Client: The target is the anti-sigma factor antagonist from Mycolicibacterium, possibly just one domain.

Target sequence: MVVLTATGVIDSTTAPALYGAAAVAVKKDPEGFVFDFTTVELLTSAGIQVLITTMRMLGPDVGFAVAADGPATSRQLETTGVTEHIGLHPTLERALDAVTGRSAQS

Starting antibody Fv, numbered sequentially along each chain: VH: EVQLVESGGGLVQPGGSLRLSCAASGFTFSDYWMHWVRQAPGKGLEWVAATILEVDKTTYADSVKGRFTISADTSKNTAYLQMNSLRAEDTAVYYCARELSPFSGYFGYWGQGTLVTVSS VL: DIQMTQSPSSLSASVGDRVTITCRASQSVSFFLAWYQQKPGKAPKLLIYSASKLQSGVPSRFSGSRSGTDFTLTISSLQPEDFATYYCQQNLRGYTFGQGTKVEIK

The two are predicted to dock like this:
């Protein structure tokens, strides 16, 4: 299980570092992966690109979710339509429950 | 300048094997998803396979899974597509492609293509 | 599996015409859509990325737009060099091309 926590603004200048951390974590072949964006102030298209690229790298058999609950984060994910493909949860606890419960039941 | 040059295409019998090469230059090879995309004569584009060396991941279209293997050699800046158990429907021009920017998923750079013909 | 359906499959047009090509995704693909141009015997060329952003070196007569799962490529005034086949491609989940639209001289 991997949890990557980010804070502040995820934009074109900060997204490369988030991607680098995600790539390192993917190489460990985790059973599940959660981005914790509950303390992120702004999620831009660059940050959404990191989410989608990470999901592609993990593949369909690895549980993947995002924790976010704000107008500049969770709403951005909802309005772009990516939540049709990515589990979005208001808290880290719920995101972890979804990823670990899915892994345990499947 | 980004350059991609495919080679290794040719005529092969059904059930045979062929290895394609994509020689790359002008960028840090391991940082990008490298893709193979094919086009049967008179038909549209079909994505085949991709690899990203930074995280040692590969992915394949269902139509080639178990028969094709994508790999790469960073010392030569070259990606490979090993094609086994070839079928007539694998006849196509094979392009290698690099993404526009890391992890974008848009094919900004393409090679010239190499023709693979699978025929008795 | 996300399928991309282009229409029309072919069209005939004259130099100076406004040309519109559509692409429909079977599921939401957000902004993760590209348009490519391909001339006979040549590799495809990226025209539009992120649904509406013009790739460097592409003439401004090309534009892309999105309405939900419907995407449109528009050529405002067709030029002789624009007679080609056009493909849309989604990359949110996998990499799926539309079937292509051939633009022919009338």
């Amino acid at each position: 299980m991997v949890v990557l926590t980010a804070t502040g603004v995820i934009d074109s200048t900060t997204a490369p570092a988030l991607y680098g951390a995600a790539a390192v974590a993917v190489k460990k072949d985790p059973e599940g992966f959660v981005f914790d964006f509950t303390t992120v102030e702004l999620l831009t298209s660059a940050g959404i690109q990191v989410l989608i690229t990470t999901m592609r790298m993990l593949g369909p058999d690895v549980g993947f979710a995002v924790a976010a609950d704000g107008p500049a984060t969770s709403r951005q994910l909802e309005t772009t339509g990516v939540t049709e493909h990515i589990g979005l949860h208001p808290t880290l606890e719920r995101a972890l429950d979804a990823v670990t419960g899915r892994s345990a039941q499947s | 300048e980004v350059q991609l040059v495919e080679s290794g295409g040719g005529l092969v019998q059904p059930g045979g094997s062929l290895r394609l090469s994509c020689a790359a230059s002008g960028f840090t090879f391991s940082d990008y998803w490298m893709h193979w995309v094919r086009q049967a004569p008179g038909k549209g584009l079909e994505w085949v396979a991709a690899t990203i060396l930074e995280v040692d991941k590969t992915t394949y279209a269902d139509s080639v899974k178990g028969r094709f293997t994508i790999s790469a050699d960073t010392s030569k800046n070259t990606a490979y597509l090993q094609m086994n158990s070839l079928r007539a429907e694998d006849t196509a021009v094979y392009y290698c492609a690099r993404e526009l920017s890391p992890f974008s998923g848009y094919f900004g750079y393409w090679g010239q293509g190499t023709l693979v013909t699978v025929s008795s | 599996d996300i399928q991309m359906t282009q229409s029309p499959s072919s069209l005939s047009a004259s130099v100076g015409d406004r040309v519109t090509i559509t692409c429909r995704a079977s599921q939401s693909v957000s902004f993760f859509l590209a348009w490519y141009q391909q001339k006979p015997g040549k590799a495809p060329k990226l025209l539009i990325y992120s649904a509406s952003k013009l790739q460097s070196g592409v003439p401004s007569r090309f534009s892309g737009s999105r309405s939900g799962t419907d995407f449109t490529l528009t050529i405002s005034s067709l030029q002789p060099e624009d007679f080609a086949t056009y493909y849309c491609q989604q990359n949110l989940r996998g990499y799926t091309f539309g079937q292509g639209t051939k633009v022919e001289i009338k």

Consultant: All structures and binding effects here are model predictions, not experimental findings.

Client: Could heavy S104R with light S28I weaken the interaction?

Consultant: Unlikely; it is predicted to strengthen it. In CDR-H3, serine only grazes target Q49, whereas the longer arginine hydrogen-bonds to it. In CDR-L1, I28 gives up a backbone hydrogen bond to target E84 but adds packing against G81. Either substitution could be responsible, and both enter the parent sequence, our best design so far.

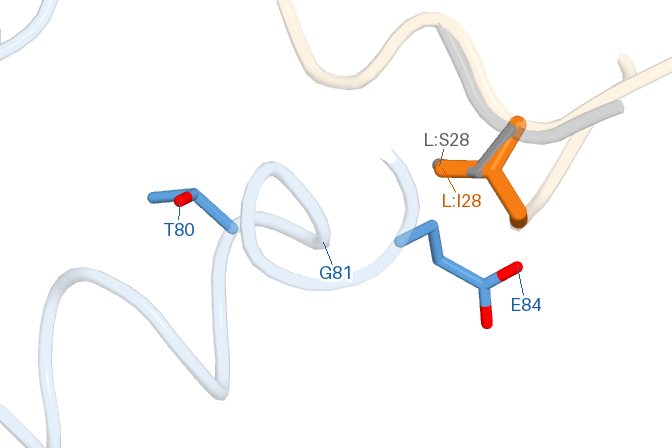
Light S28I beside target T80, G81 and E84, with the old side chain gray, the new orange and target residues blue. Dashes in these pictures mark polar contacts in a single prediction; the text follows the consensus of the predictions, so the two can differ.

Client: What is the expected outcome of heavy G105S with light F31Q?

Consultant: Probably diminished binding. Heavy S105 gains a hydrogen bond to target R56, but light F31 lies against target S45, I48, Q49 and T80, while glutamine merely brushes S45. Two hydrogen bonds to Q49 also disappear. The lost packing may outweigh the new bond, and the parent sequence stands.

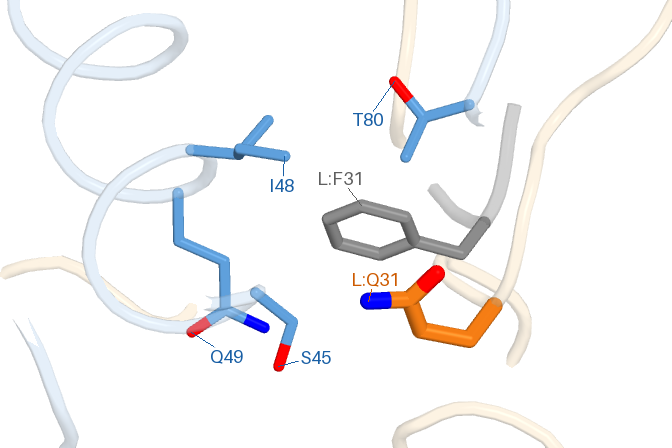
Light F31Q with target S45, I48, Q49 and T80.

Client: Does heavy W33Y/K57V bind more tightly than the parent sequence?

Consultant: No; predicted binding is far weaker, and the antibody cannot be placed reliably. Heavy W33 rests on target M57, and heavy K57 forms a salt bridge with target D29. Tyrosine offers a smaller ring and valine no charge, so either could hurt.

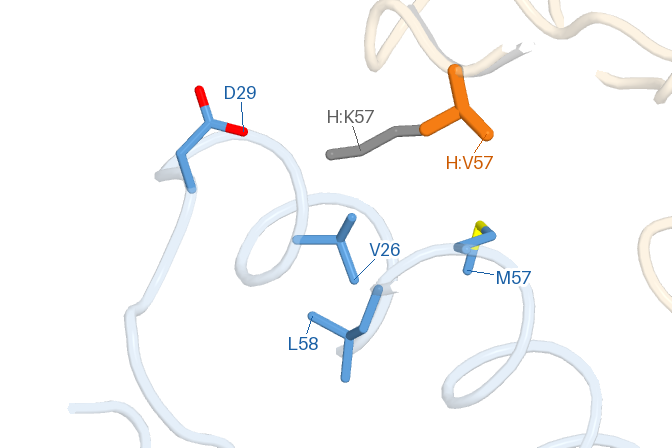
Heavy K57V laid onto the parent's pose, near target V26, D29, M57 and L58.

Client: Say we engineer in light F31W/Y95G. Gain, loss or no real change?

Consultant: A large predicted loss, with no dependable binding mode. Tryptophan may fit poorly where light F31 sits. Light Y95 hardly reaches target R56, but glycine there could loosen CDR-L3.

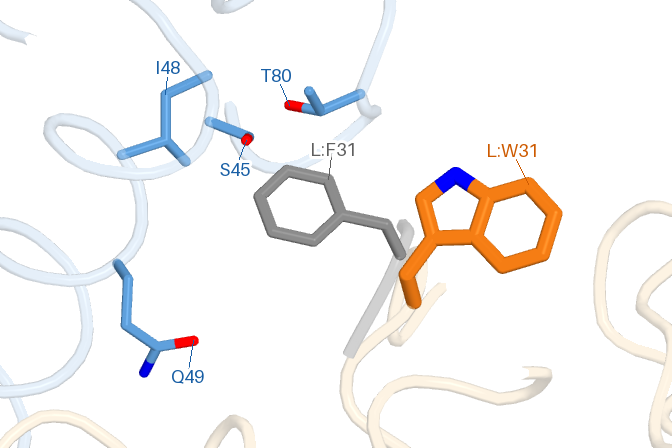
Light F31W with target S45, I48, Q49 and T80.

Client: Could light S30A/F32L weaken the interaction?

Consultant: Unlikely; the model expects it to strengthen. Light A30 trades serine's hydrogen bond to the target T80 backbone for packing on that residue. Light L32 keeps target I52 but releases I48 and Q49, while light Y95 settles against target R56. These shifts don't clearly explain the gain, though smaller side chains may seat CDR-L1 better. Both substitutions carry forward.

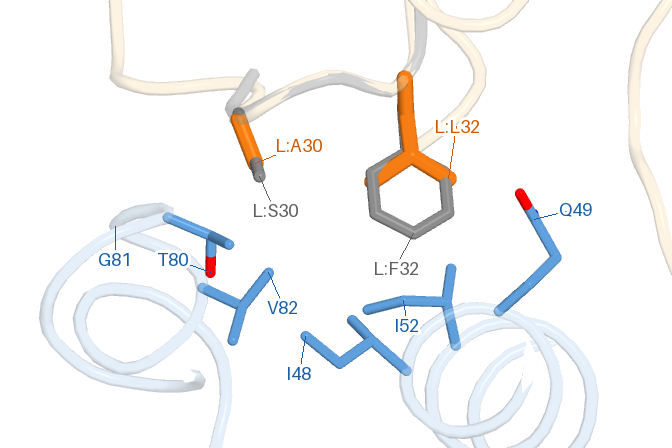
Light S30A/F32L with target I48, Q49, I52, T80, G81 and V82.

Client: What should we expect from light F31T/R93N?

Consultant: Probably much diminished binding; no convincing complex emerges. Threonine seems too small to replace the ring spanning target S45, I48 and T80. Light R93 only skims target M55 and H85, which makes F31T the likelier cause, though it isn't isolated.

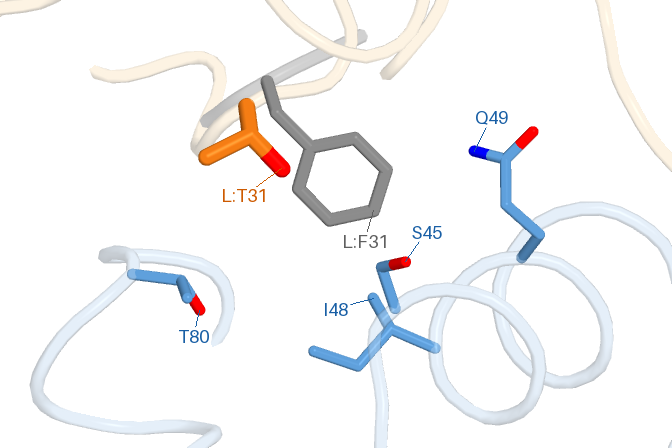
Light F31T with target S45, I48, Q49 and T80.

Client: Does heavy V55Y with light L92W bind more tightly than the parent sequence?

Consultant: No; computed binding is far weaker and the pose uncertain. Heavy V55, in CDR-H2, nestles against target A23, K27 and M57, and light L92 against target H85. Large aromatic rings could crowd either site.

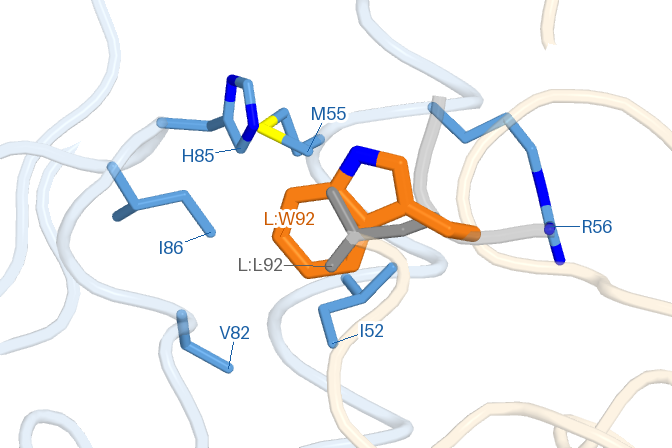
Light L92W with target I52, M55, R56, V82, H85 and I86.

Client: Say we introduce heavy F103S with light L92H. Gain, loss or no real change?

Consultant: A large modelled loss, without a trustworthy pose. Heavy F103 sits among target A15, P16, Y19, Q49, V50 and T53, a largely nonpolar pocket that serine would probably leave empty. Histidine also makes light position 92 more polar, so the blame may be shared.

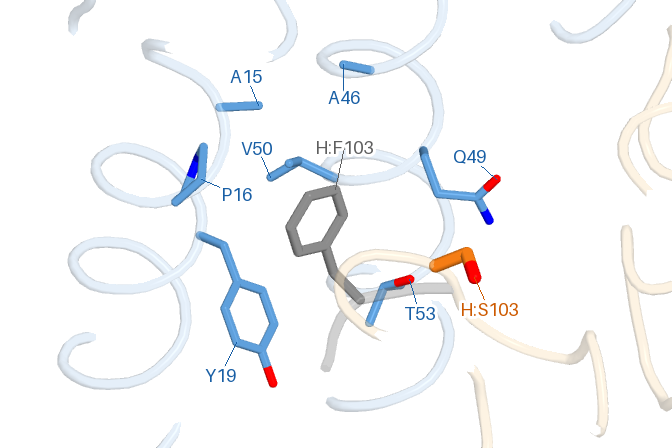
Heavy F103S laid onto the parent's pose, amid target A15, P16, Y19, A46, Q49, V50 and T53.

Client: Could heavy E54V with light Y95F weaken the interaction?

Consultant: Unlikely; predicted binding strengthens. Heavy E54 makes only glancing contacts, whereas valine packs against target A23, a small nonpolar surface that plausibly suits it better. Light F95 loses tyrosine's hydrogen bond to target R56 but still leans on it. Heavy W33 also gains a hydrogen bond to target Y19, and heavy I52 meets target M57. This mutant becomes the parent sequence.

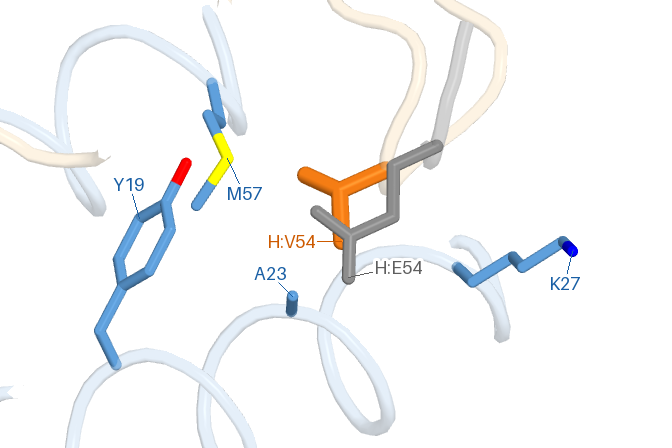
Heavy E54V with target Y19, A23, K27 and M57.

Client: What is the expected outcome of heavy F103L with light L32K?

Consultant: Probably far poorer binding, with no reliable placement. Leucine may fill the heavy F103 pocket less fully, while lysine puts a charge where light L32 meets the hydrophobic target I52. Their effects can't be separated.

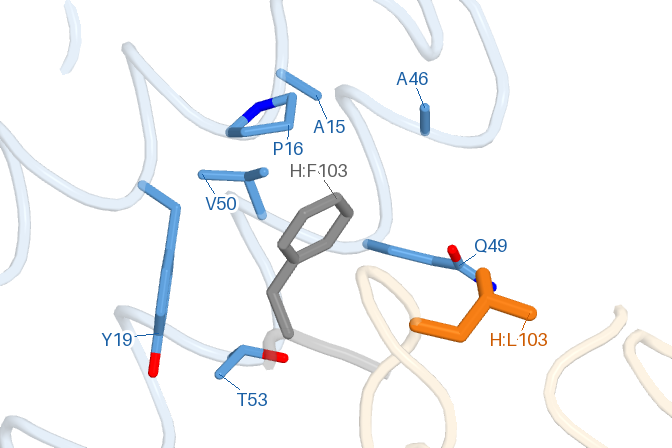
Heavy F103L laid onto the parent's pose, amid target A15, P16, Y19, A46, Q49, V50 and T53.

Client: Does light A30V/F95R bind more tightly than the parent sequence?

Consultant: No; binding is predicted to be far weaker. Light V30 reaches target V82 as well as T80, but light R95 replaces ring packing with a positive charge beside target R56, suggesting repulsion. Heavy W33 also loses its hydrogen bond to target Y19 and its packing on T53.

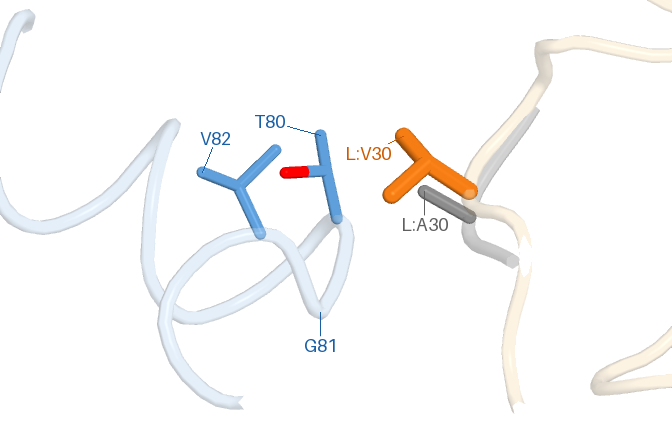
Light A30V with target T80, G81 and V82.

Client: Say we make heavy P102T/Y106I. Gain, loss or no real change?

Consultant: A large expected loss, and the docking becomes unreliable. Heavy P102 lies against target Y19 and hydrogen-bonds to it through its backbone, while heavy Y106 bonds to target Q49. Isoleucine lacks tyrosine's hydroxyl, and removing proline may relax the shape of CDR-H3.

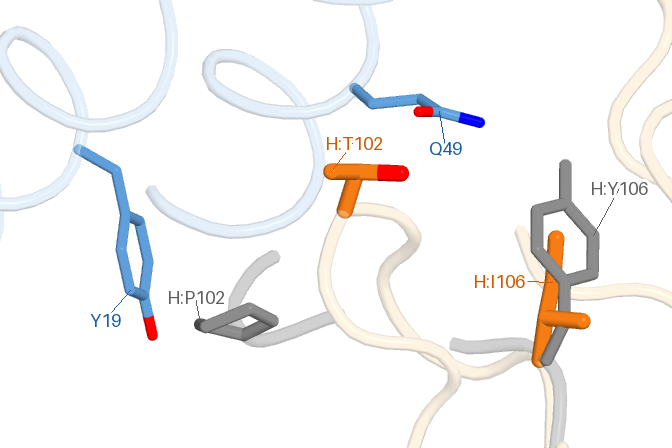
Heavy P102T/Y106I laid onto the parent's pose, near target Y19 and Q49.

Client: Could heavy R104D with light L92I weaken the interaction?

Consultant: Unlikely; the prediction is that it strengthens it. Heavy R104 by now only packs on target Q49, and aspartate scarcely reaches Q49 or T53. Light I92 covers target I52 and H85 just as leucine does. The contacts don't account for the gain, but both substitutions join the parent sequence.

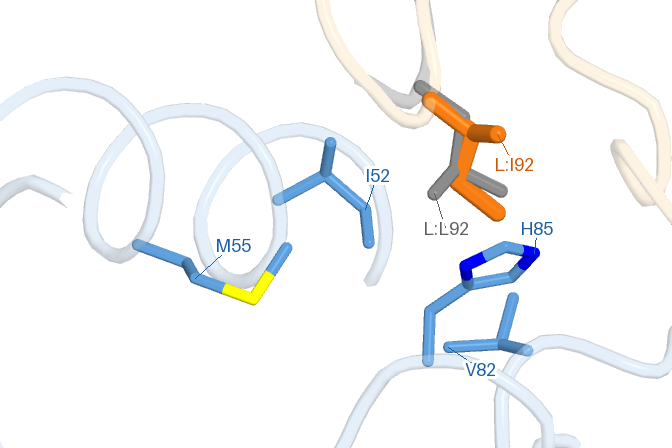
Light L92I with target I52, M55, V82 and H85.

Client: What is the likely outcome of heavy D56Y with light I92H?

Consultant: Probably much diminished binding, with no credible pose. Tyrosine cannot keep the salt bridge from heavy D56 to target K27, and histidine brings polarity next to target I52. Both mutants with light H92 fare badly, though each carries a second suspect substitution.

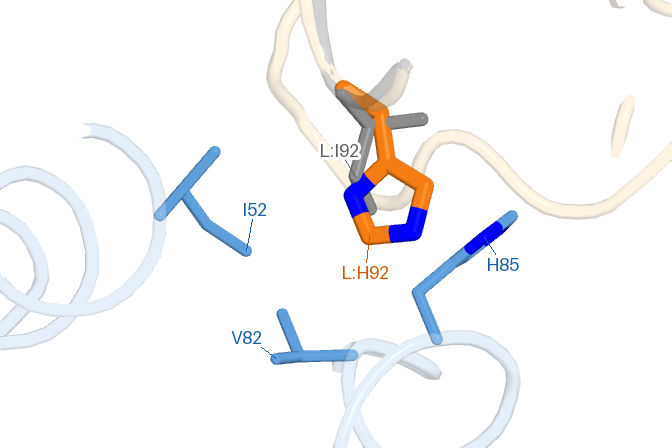
Light I92H laid onto the parent's pose, near target I52, V82 and H85.

Client: Does heavy F103I with light N91D bind more tightly than the parent sequence?

Consultant: No, predicted binding is essentially unchanged. Heavy I103 keeps the backbone hydrogen bond to target T53 and much of the pocket, but loses packing on P16 and T53. Light D91 adds a salt bridge to target R56 and a hydrogen bond to Q49, which may compensate. A ring at heavy 103 thus seems dispensable in this pairing, but the parent sequence stays.

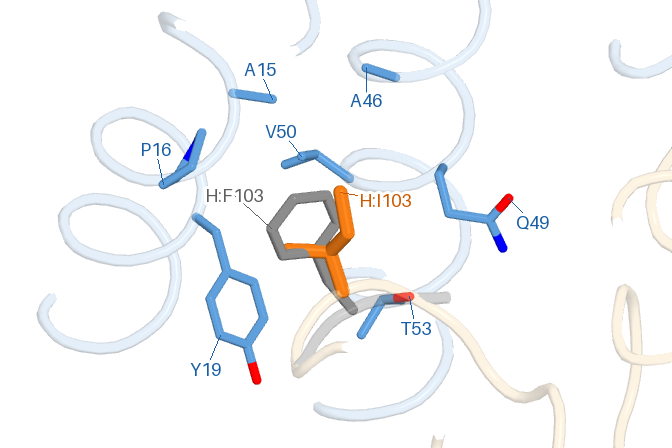
Heavy F103I amid target A15, P16, Y19, A46, Q49, V50 and T53.

Client: Say we engineer in light A30L/F95Y. Gain, loss or no real change?

Consultant: A large predicted loss. Light L30 extends to target V82, light Y95 hardly contacts target R56, and heavy P102 and F103 lose target Y19 and A15, respectively. Since earlier parents tolerate Y95, the bulkier residue at 30 may be levering the antibody out of position.

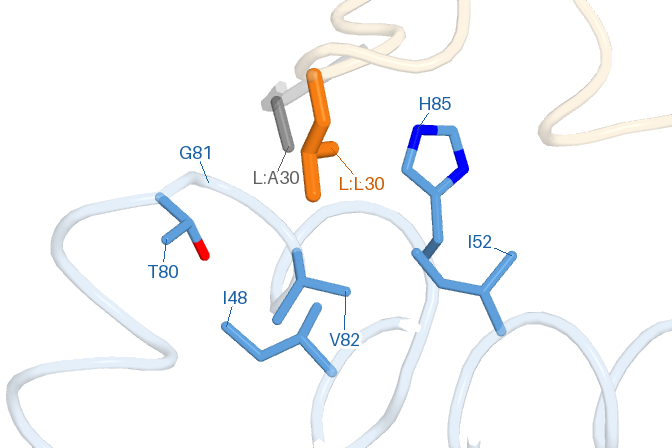
Light A30L with target I48, I52, T80, G81, V82 and H85.

Client: Could heavy V54W with light F31Y weaken the interaction?

Consultant: Yes, it likely weakens it. Heavy W54 reaches beyond target A23 to V24 and K27, while light Y31 keeps target S45, I48 and T80 but loses Q49. The added hydroxyl may be unwelcome, though the contacts don't settle which substitution costs more.

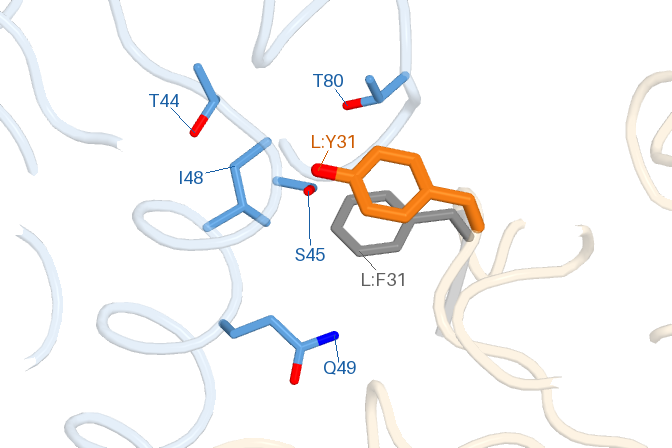
Light F31Y with target T44, S45, I48, Q49 and T80.

Client: Which design comes out best?

Consultant: The one with heavy E54V/S104D and light S28I/S30A/F32L/L92I/Y95F. It is predicted to bind far better than the start, with a confidently modelled interface.

Final sequence: VH: EVQLVESGGGLVQPGGSLRLSCAASGFTFSDYWMHWVRQAPGKGLEWVAATILVVDKTTYADSVKGRFTISADTSKNTAYLQMNSLRAEDTAVYYCARELSPFDGYFGYWGQGTLVTVSS VL: DIQMTQSPSSLSASVGDRVTITCRASQIVAFLLAWYQQKPGKAPKLLIYSASKLQSGVPSRFSGSRSGTDFTLTISSLQPEDFATYYCQQNIRGFTFGQGTKVEIK

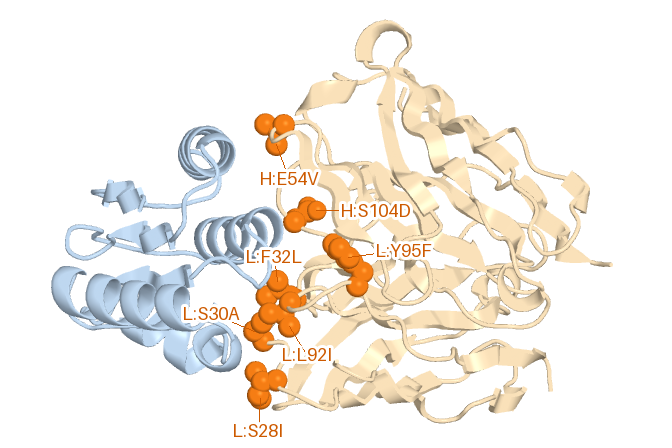
The final complex, target pale blue and binder pale orange, with side chains that differ from the start as orange spheres.

Client: What does this target want from a binder?

Consultant: The predictions favor nonpolar packing on its helices, supported by complementary charges. On the heavy chain, that means a sizeable hydrophobe at 103 between target Y19 and V50, P102 and W33 against Y19, and compact valines at 54 and 55 over A23. Heavy D56 and K57 pair with target K27 and D29.

On the light chain, they favor F31 across target S45, I48 and T80, aliphatic residues at 32 and 92 against I52, isoleucine at 28 by E84, a small residue at 30 and phenylalanine at 95 against R56.

Because substitutions come in pairs, individual preferences are inferences. The predictions argue against replacing light F31, enlarging light 30, putting bulky rings at heavy 54 and 55 or light 92, breaking the salt bridges, and placing polar groups against target I52 or positive charge beside target R56.